The binder covered a largely basic surface of a BadM/Rrf2 family transcriptional regulator from Desulfocurvibacter africanus, formed by helices and adjoining loops near the start of the chain. No experimental measurements were used; all structures and binding effects were computational predictions.

Target sequence: MRLSTRSRYGARMVLDMALYGNAGLVRLSDLAVRLDVSVKYLEKLVRELQKAGYVYSKRGPTGGHGLARDVAEISVGEVVRLLEGDHALTMCAQEDQICRHVDDCIMRKVWTDASEAMFAALDAVTFADLVREAKDKQFSCDFSIKKL

Starting binder sequence (74 residues): QSLEELYEEEYREILKDYRRFFENLRRGYEYDRERGSLNPSIRRYYPSQGRELRAEMKELLRELRREYEEAKRQ

This is the structural model for those sequences.
Amino acid sequence: MRLSTRSRYGARMVLDMALYGNAGLVRLSDLAVRLDVSVKYLEKLVRELQKAGYVYSKRGPTGGHGLARDVAEISVGEVVRLLEGDHALTMCAQEDQICRHVDDCIMRKVWTDASEAMFAALDAVTFADLVREAKDKQFSCDFSIKKL
Amino acid sequence: QSLEELYEEEYREILKDYRRFFENLRRGYEYDRERGSLNPSIRRYYPSQGRELRAEMKELLRELRREYEEAKRQ
């Protein structure tokens, strides 16, 4: 399975907000330091997450970004699906393509089923689950979420 | 800091991000190649991601340029 750079960073942003935005908001400058990317790159991803209703933003000196939904209601799969778009899910089964041979139709179902199985696994994981796991590991050692 | 200096700094920051993203993509390709893991699906992944990264970078640079030009008019 290969996820795009934007999907990986987008999922990390949501997790960061879940971990560090508990009672408050997260500043993009702090996110940029923790994720080791520019604020400009993160602004791009935040706009997409805001548009989809996952993130809200507040301006001003006490402003920042927070999750607009309960972490127990946000699955990893839905965030990845948002950021990948339909490309990964429909690569071999595009609606405007007609199977020209029997083997193309047979293999299309295999690829479609594999994509669905992948997202079924990702849909089973919430950001609440990830927060719990991160806190457990941080208690045991300093191998927190730094290596995501 | 002048508007031009700010624009140039942000431009360099965007280039730095994408240089790292392209380097990471290249390293992933070499890792898969050295392990003999370059099946047809994986071989298509790397060029596709390279095109996507380049398009994203170009979009960010165009947005930055528009912000700079708008700020100059005020």

In the starting model, the binder's first helix lay against target Thr5, Tyr9 and the stretch from Asp36 to Tyr41. Its second helix reached target Arg2, Leu3, Lys40, Lys44 and Arg47. Each variant was made from, and compared with, the best design so far, called the working design. All mutations were in the binder.

## Variant 1: L60N

With L60N applied, predicted binding to the target was reduced. Leu60, in the binder's second helix, had packed against target Lys44, whose long hydrocarbon stem suits a nonpolar partner. The shorter, polar asparagine probably served less well, but no reliable pose was obtained to confirm this. Leu60 was retained.

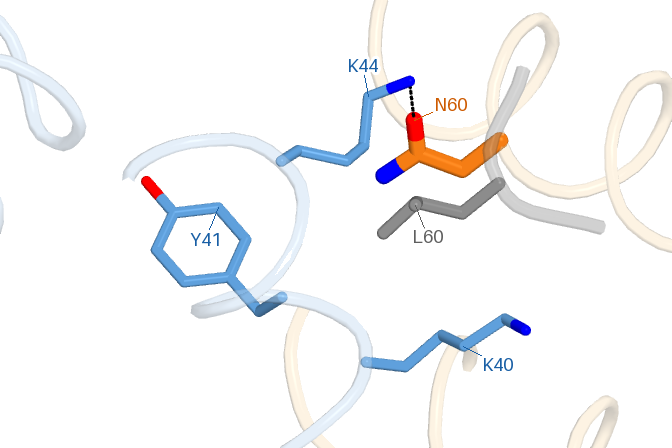
L60N near target Lys40, Tyr41 and Lys44, with the old side chain in gray, the new one in orange and target residues in blue. Throughout, dashed lines are the polar contacts of just the one model drawn; only those that persist from model to model count as bonds in the text.

## Variant 2: F21K/L64V

Predicted binding after F21K/L64V was greatly reduced, and the complex could not be modelled with confidence. Binder Phe21, in the first helix, had nestled among target Thr5, Tyr9, Val37 and Tyr41, whereas binder Leu64 only grazed target Lys40. A charge in that largely nonpolar pocket was a plausible cause, although the mutations were not separated.

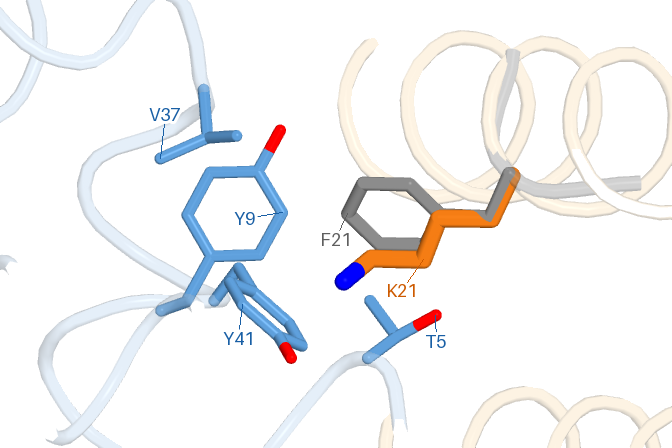
F21K laid onto the earlier design's pose, with target Thr5, Tyr9, Val37 and Tyr41.

## Variant 3: G28E

The predicted affinity conferred by G28E exceeded that of the working design. Gly28, in the binder's first helix, had made no consistent contact, while the glutamate formed a salt bridge with target Arg8, apparently supplying a missing countercharge. Binder Glu52 also gained a hydrogen bond to target His87, and binder Glu59 a salt bridge with target Lys44. G28E was carried forward.

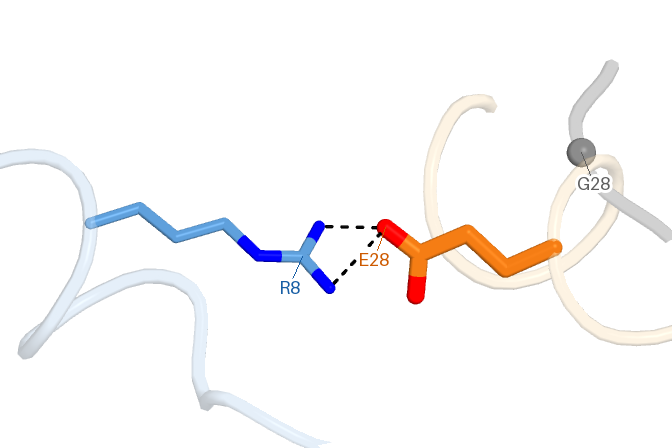
G28E beside target Arg8.

## Variant 4: F21L

With F21L applied, binding was predicted to fall sharply. No dependable pose emerged. Leucine preserved the nonpolar character of binder Phe21, so hydrophobicity alone seemed insufficient. The pocket lined by target Tyr9 and Tyr41 probably required the size and flat face of the aromatic ring.

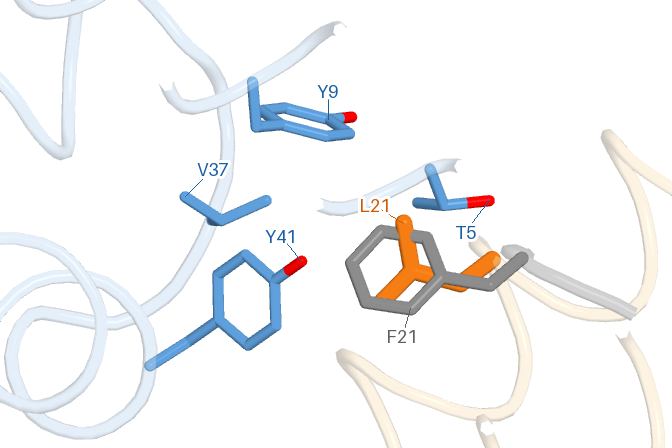
F21L with target Thr5, Tyr9, Val37 and Tyr41.

## Variant 5: E67M

After E67M, computed binding was much weaker. Glu67, late in the binder's second helix, had formed a salt bridge with target Lys40; methionine found no lasting partner. The binder also shifted, losing the contacts of its Asp17, Glu52 and Glu59 with target Val37, His87 and Lys44, respectively. The penalty may therefore have reflected the wider rearrangement as well as the missing charge.

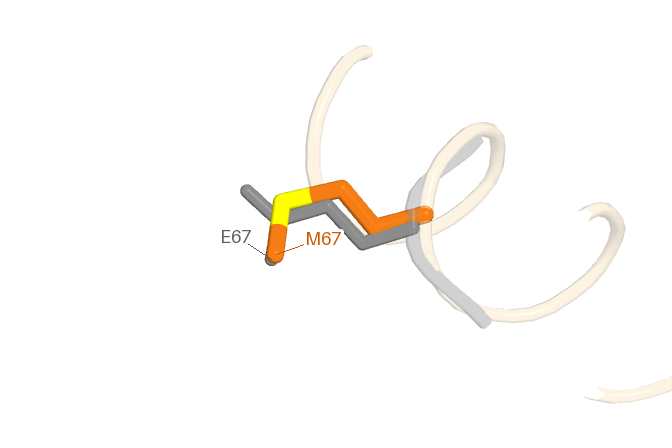
E67M, with the old binder laid onto the new pose and no target residue close enough to be drawn.

## Variant 6: E52R

The modelled affinity with E52R trailed that of the working design. Glu52, in the binder's second helix, had hydrogen-bonded to target His87, whereas arginine merely rested against it. The salt bridge from binder Glu59 to target Lys44 also disappeared. A positive charge probably suited this basic surface poorly.

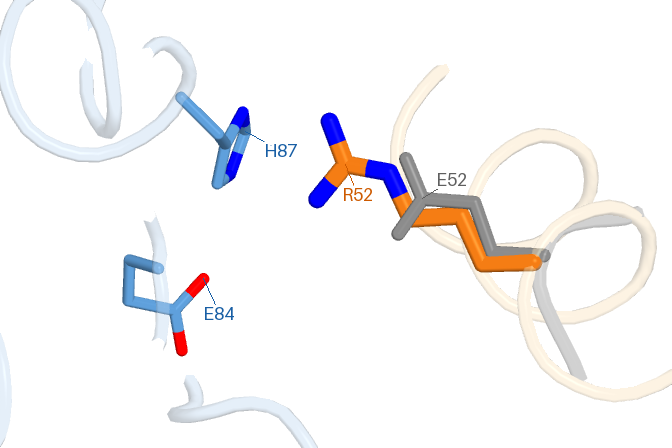
E52R near target Glu84 and His87.

## Variant 7: S41G

With S41G applied, predicted binding was essentially maintained. Ser41, early in the binder's second helix, had hydrogen-bonded to the backbone of target Cys92 and touched target Ala93. Glycine only skimmed target Ala93 and Gln94, suggesting that the serine's contacts contributed little. The mutation was not adopted.

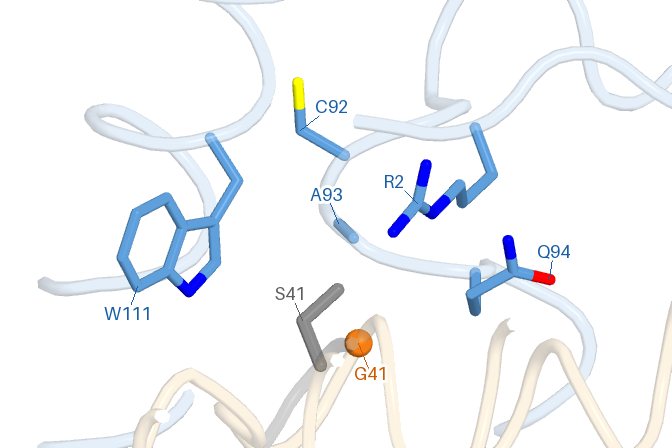
S41G near target Cys92, Ala93 and Gln94.

## Variant 8: D17I/S41T

Binding after D17I/S41T was predicted to be greatly reduced. Asp17, in the binder's first helix, had hydrogen-bonded to both the backbone and side chain of target Ser38. Isoleucine still contacted target Val37 and Ser38 but could not form those bonds. Binder Thr41 touched target Cys92 without the serine's hydrogen bond. The tolerance of S41G pointed toward position 17, although a cost from the branched threonine could not be excluded.

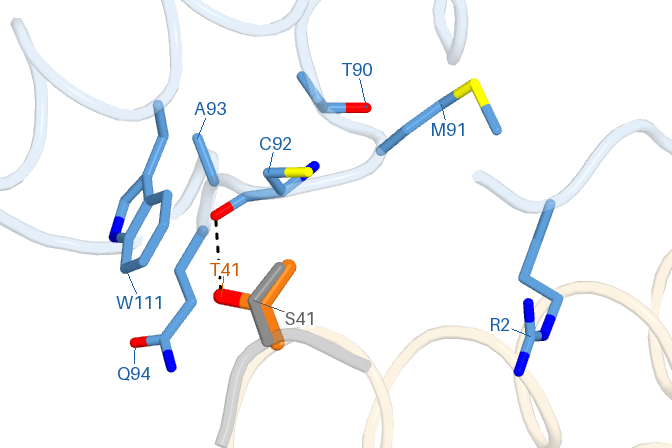
S41T near target Cys92, Ala93, Gln94 and Trp111.

## Variant 9: E28A

The predicted affinity conferred by E28A fell short of the working design's. Alanine removed the salt bridge from binder Glu28 to target Arg8 and only brushed target Arg2. Binder Glu52 also lost its hydrogen bond to target His87. Because alanine favors helices too, the earlier gain probably came from the carboxylate rather than simply from replacing a flexible glycine.

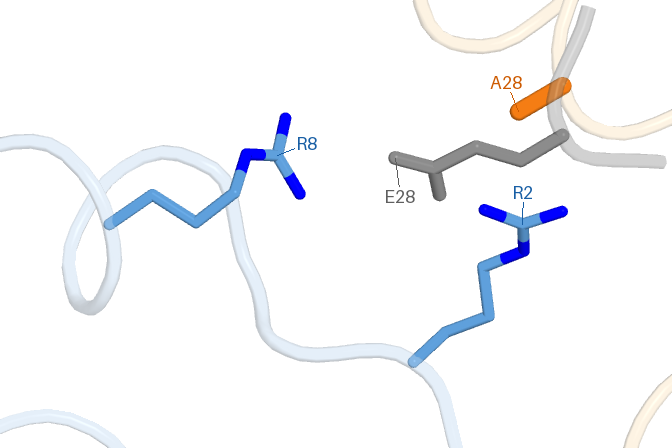
E28A with target Arg2 and Arg8.

## Variant 10: D17L

With D17L applied, binding was expected to weaken. Leucine packed against target Val37 and Tyr41, and binder Arg20 gained contact with target Asp36, but the hydrogen bonds from binder Asp17 to target Ser38 were gone. As with isoleucine, nonpolar contact seemed a poor substitute for a side chain that could accept hydrogen bonds from this loop.

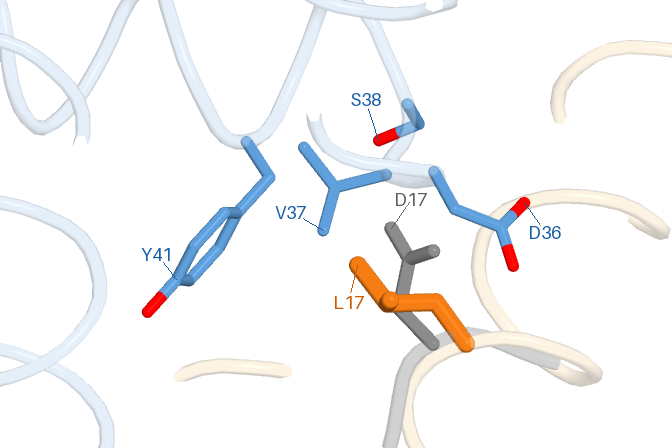
D17L with target Asp36, Val37, Ser38 and Tyr41.

## Variant 11: Y45F/Q49E

Predicted binding improved after Y45F/Q49E. Both positions lay in the binder's second helix, facing the start of the target chain. Binder Tyr45 had touched target Arg2 and hydrogen-bonded to the backbone of Arg2 and Leu3; phenylalanine gave up those bonds but packed along target Arg2, Leu3 and Ser4. Binder Gln49 had scarcely reached target Ser4, whereas glutamate lay against it and hydrogen-bonded to target His87 and to the backbone and side chain of target Thr5.

Broader ring packing and a charged hydrogen-bond acceptor could each have helped, and neither was tested alone. The gain came despite loss of the salt bridge from binder Glu59 to target Lys44. Both mutations joined G28E in the working design.

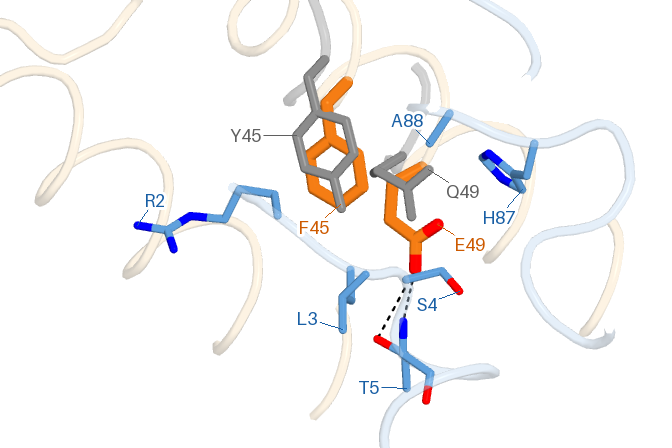
Y45F/Q49E with target Arg2, Leu3, Ser4, Thr5 and His87.

## Variant 12: L60E/E67D

The computed affinity with L60E/E67D lay far below that of the working design. Binder Leu60 had by now packed against both target Tyr41 and Lys44; glutamate kept only the lysine contact. The shorter Asp67 of the binder hardly reached target Lys40, breaking that salt bridge. Binder Glu56 and Glu63 also lost contacts with target Lys44 and Arg47, respectively. Either mutation could have been responsible.

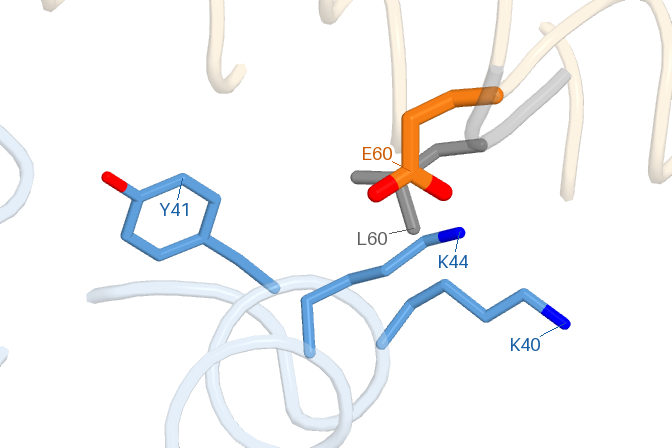
L60E with target Lys40, Tyr41 and Lys44.

## Variant 13: K16R/L60N

With K16R/L60N applied, modelled binding dropped steeply. Neither side chain at binder position 16 engaged the target consistently, while Asn60 kept contact with target Lys44 but not Tyr41. The pose moved, separating binder Tyr18, Asn39 and Phe45 from target Tyr41, Trp111 and Leu3, respectively. New contacts with target Asp36 and Arg2 evidently did not compensate. Variant 1 made L60N the likelier cause.

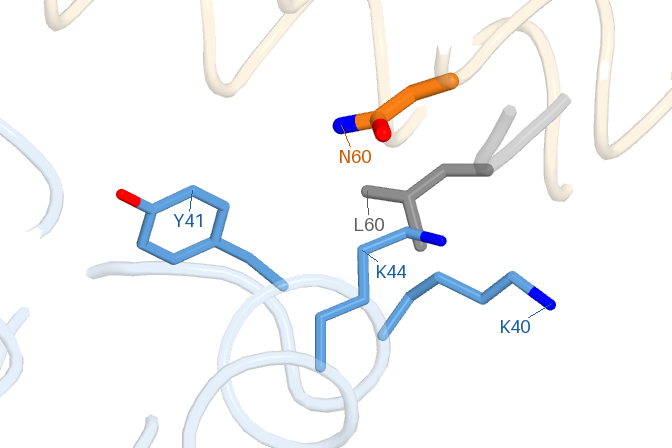
L60N with target Lys40, Tyr41 and Lys44.

## Variant 14: E10L/E28F

After E10L/E28F, predicted binding was far weaker. Binder position 10 stayed at the fringe of target Lys40, whereas Phe28 forfeited the salt bridge with target Arg8 and made only glancing contact with target Arg2. Salt bridges formed with target Asp36 and Lys44, but the one that had linked binder Glu52 to target Arg6 was lost. The result agreed with E28A, though E10L may have added to the penalty.

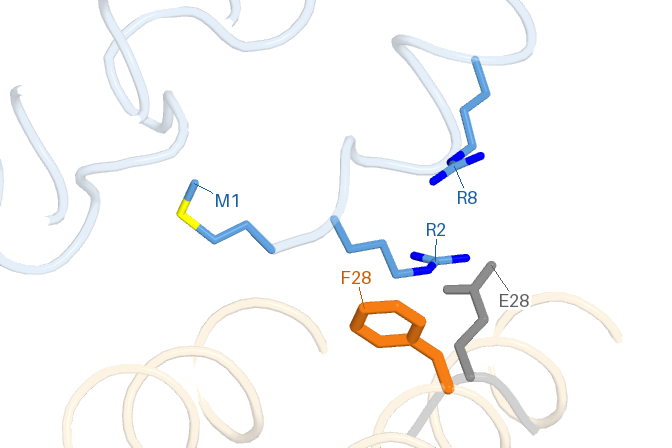
E28F with target Met1, Arg2 and Arg8.

## Variant 15: Y31A

The predicted affinity conferred by Y31A roughly equalled that of the working design. Tyr31, in the binder's first helix, had only marginal contact with target Arg2, and alanine had no steady contact. This peripheral ring appeared dispensable, but removing it offered no advantage and it was kept.

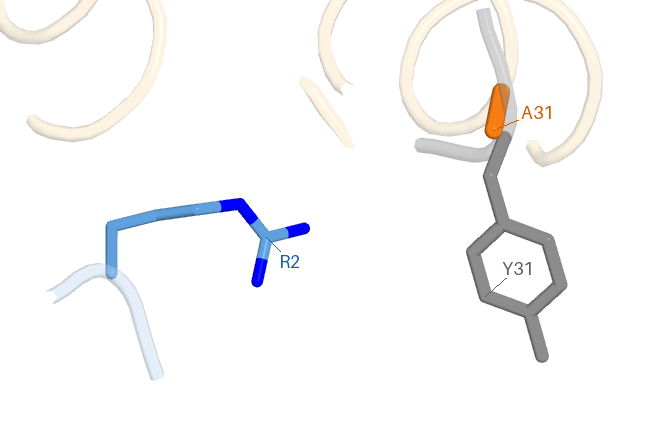
Y31A near target Arg2.

## Variant 16: E10K/E67D

With E10K/E67D applied, computed binding was about the same, and the working design stood. Binder Lys10, like the glutamate before it, lay just at the edge of target Lys40. Binder Asp67 again failed to preserve the salt bridge with that lysine. Unless E10K compensated, the bridge was dispensable when an acid remained, which implicated L60E in variant 12. The lost bridge alone was thus unlikely to explain E67M.

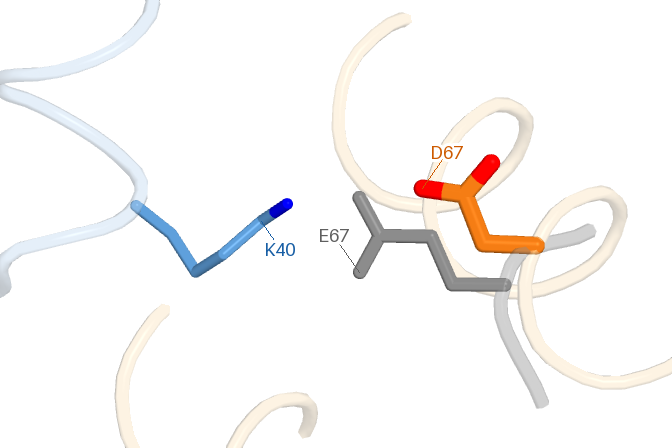
E67D near target Lys40.

## Variant 17: E49H/L60F

Predicted binding declined after E49H/L60F. Binder His49 retained the hydrogen bonds to target Thr5 but not to His87. Binder Phe60 reached target Lys40 as well as Tyr41 and Lys44. Salt bridges formed with target Asp36 and Lys44, while binder Asn39, Glu52 and Glu56 lost contacts with target Trp111, Arg6 and Lys44, respectively. The missing charge at position 49 or the added bulk at position 60 could have been the cause.

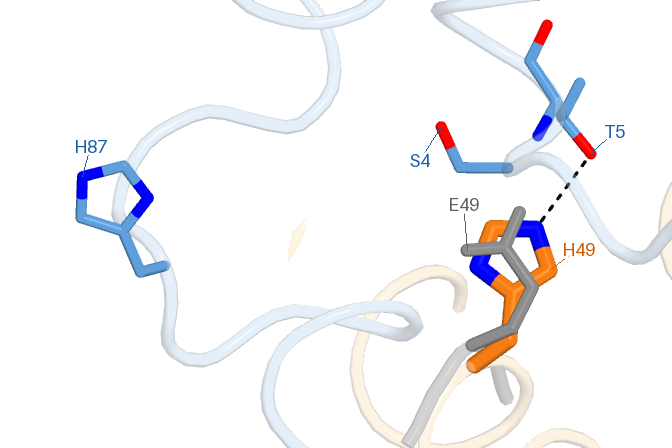
E49H with target Ser4, Thr5 and His87.

## Variant 18: E13Y/E49T

The expected affinity with E13Y/E49T trailed that of the working design by a wide margin, and no trustworthy pose was found. Binder Glu13 had made little contact with target Ser38. Threonine was probably too short to reproduce the bonds from binder Glu49 to target Thr5 and His87, but a disruptive effect of the bulky tyrosine remained possible.

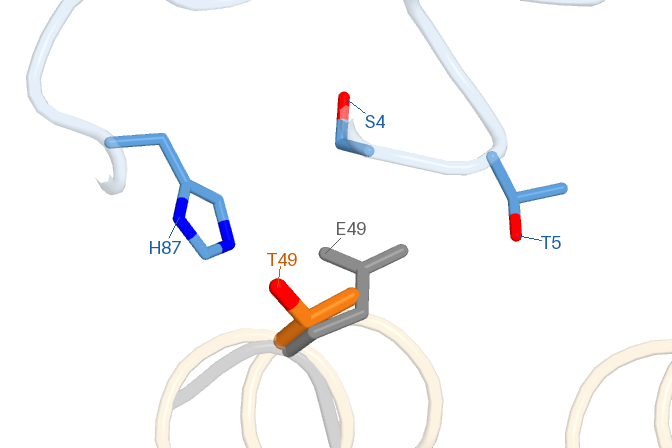
E49T laid onto the earlier design's pose, with target Ser4, Thr5 and His87.

## Variant 19: L60N

With L60N applied alone to the current working design, predicted binding was greatly reduced. Asparagine touched and hydrogen-bonded to target Lys44 but lost the leucine's packing against target Tyr41. The surrounding contacts changed much as in variant 17. This mutation sufficed for a loss like that of variant 13, and the new hydrogen bond apparently could not replace nonpolar packing.

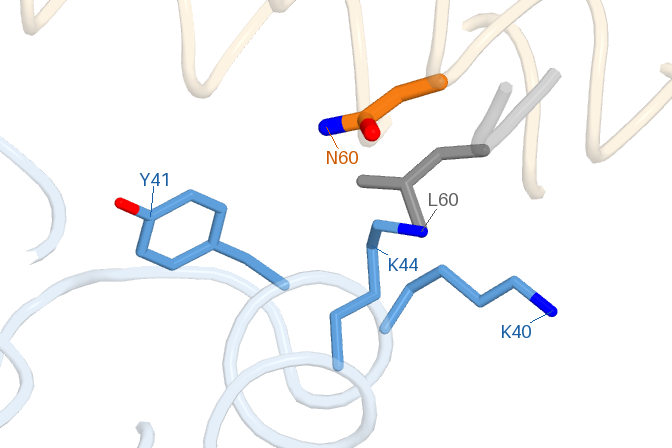
L60N beside target Lys40, Tyr41 and Lys44.

## Final design

The best design carried G28E/Y45F/Q49E. Its interface was modelled with confidence, and it was predicted to bind far better than the starting design.

Final binder sequence: QSLEELYEEEYREILKDYRRFFENLRREYEYDRERGSLNPSIRRFYPSEGRELRAEMKELLRELRREYEEAKRQ

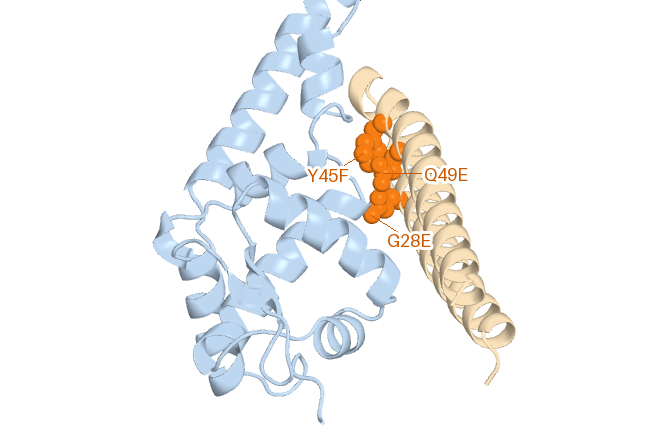
The whole final complex, with the target in pale blue, the binder in pale orange and side chains that differ from the start as orange spheres.

## Interface requirements

The predictions favored two nonpolar anchors on the binder: an aromatic Phe21 among target Thr5, Tyr9, Val37 and Tyr41, and Leu60 across target Tyr41 and Lys44. Around these, they favored well-placed carboxylates, with Asp17 hydrogen-bonding to target Ser38 and Glu28 pairing with target Arg8. Binder Phe45 and Glu49 were favored as a pair, the ring lying along target Arg2 to Ser4 and the acid bonding to target Thr5 and His87.

An acidic second helix complemented the basic surface, with binder Glu52 and Glu56 facing target Arg6, Glu56 also meeting Lys44, and Glu63 and Glu67 facing target Arg47 and Lys40, respectively. Of these, only positions 52 and 67 were varied. Binder positions 31 and 41 tolerated smaller side chains, and position 67 tolerated aspartate alongside E10K.

The predictions argued against a smaller or charged residue at binder position 21, a polar residue at 60, a positive charge at 52, and nonpolar replacements for the acids at 17, 28 and 67.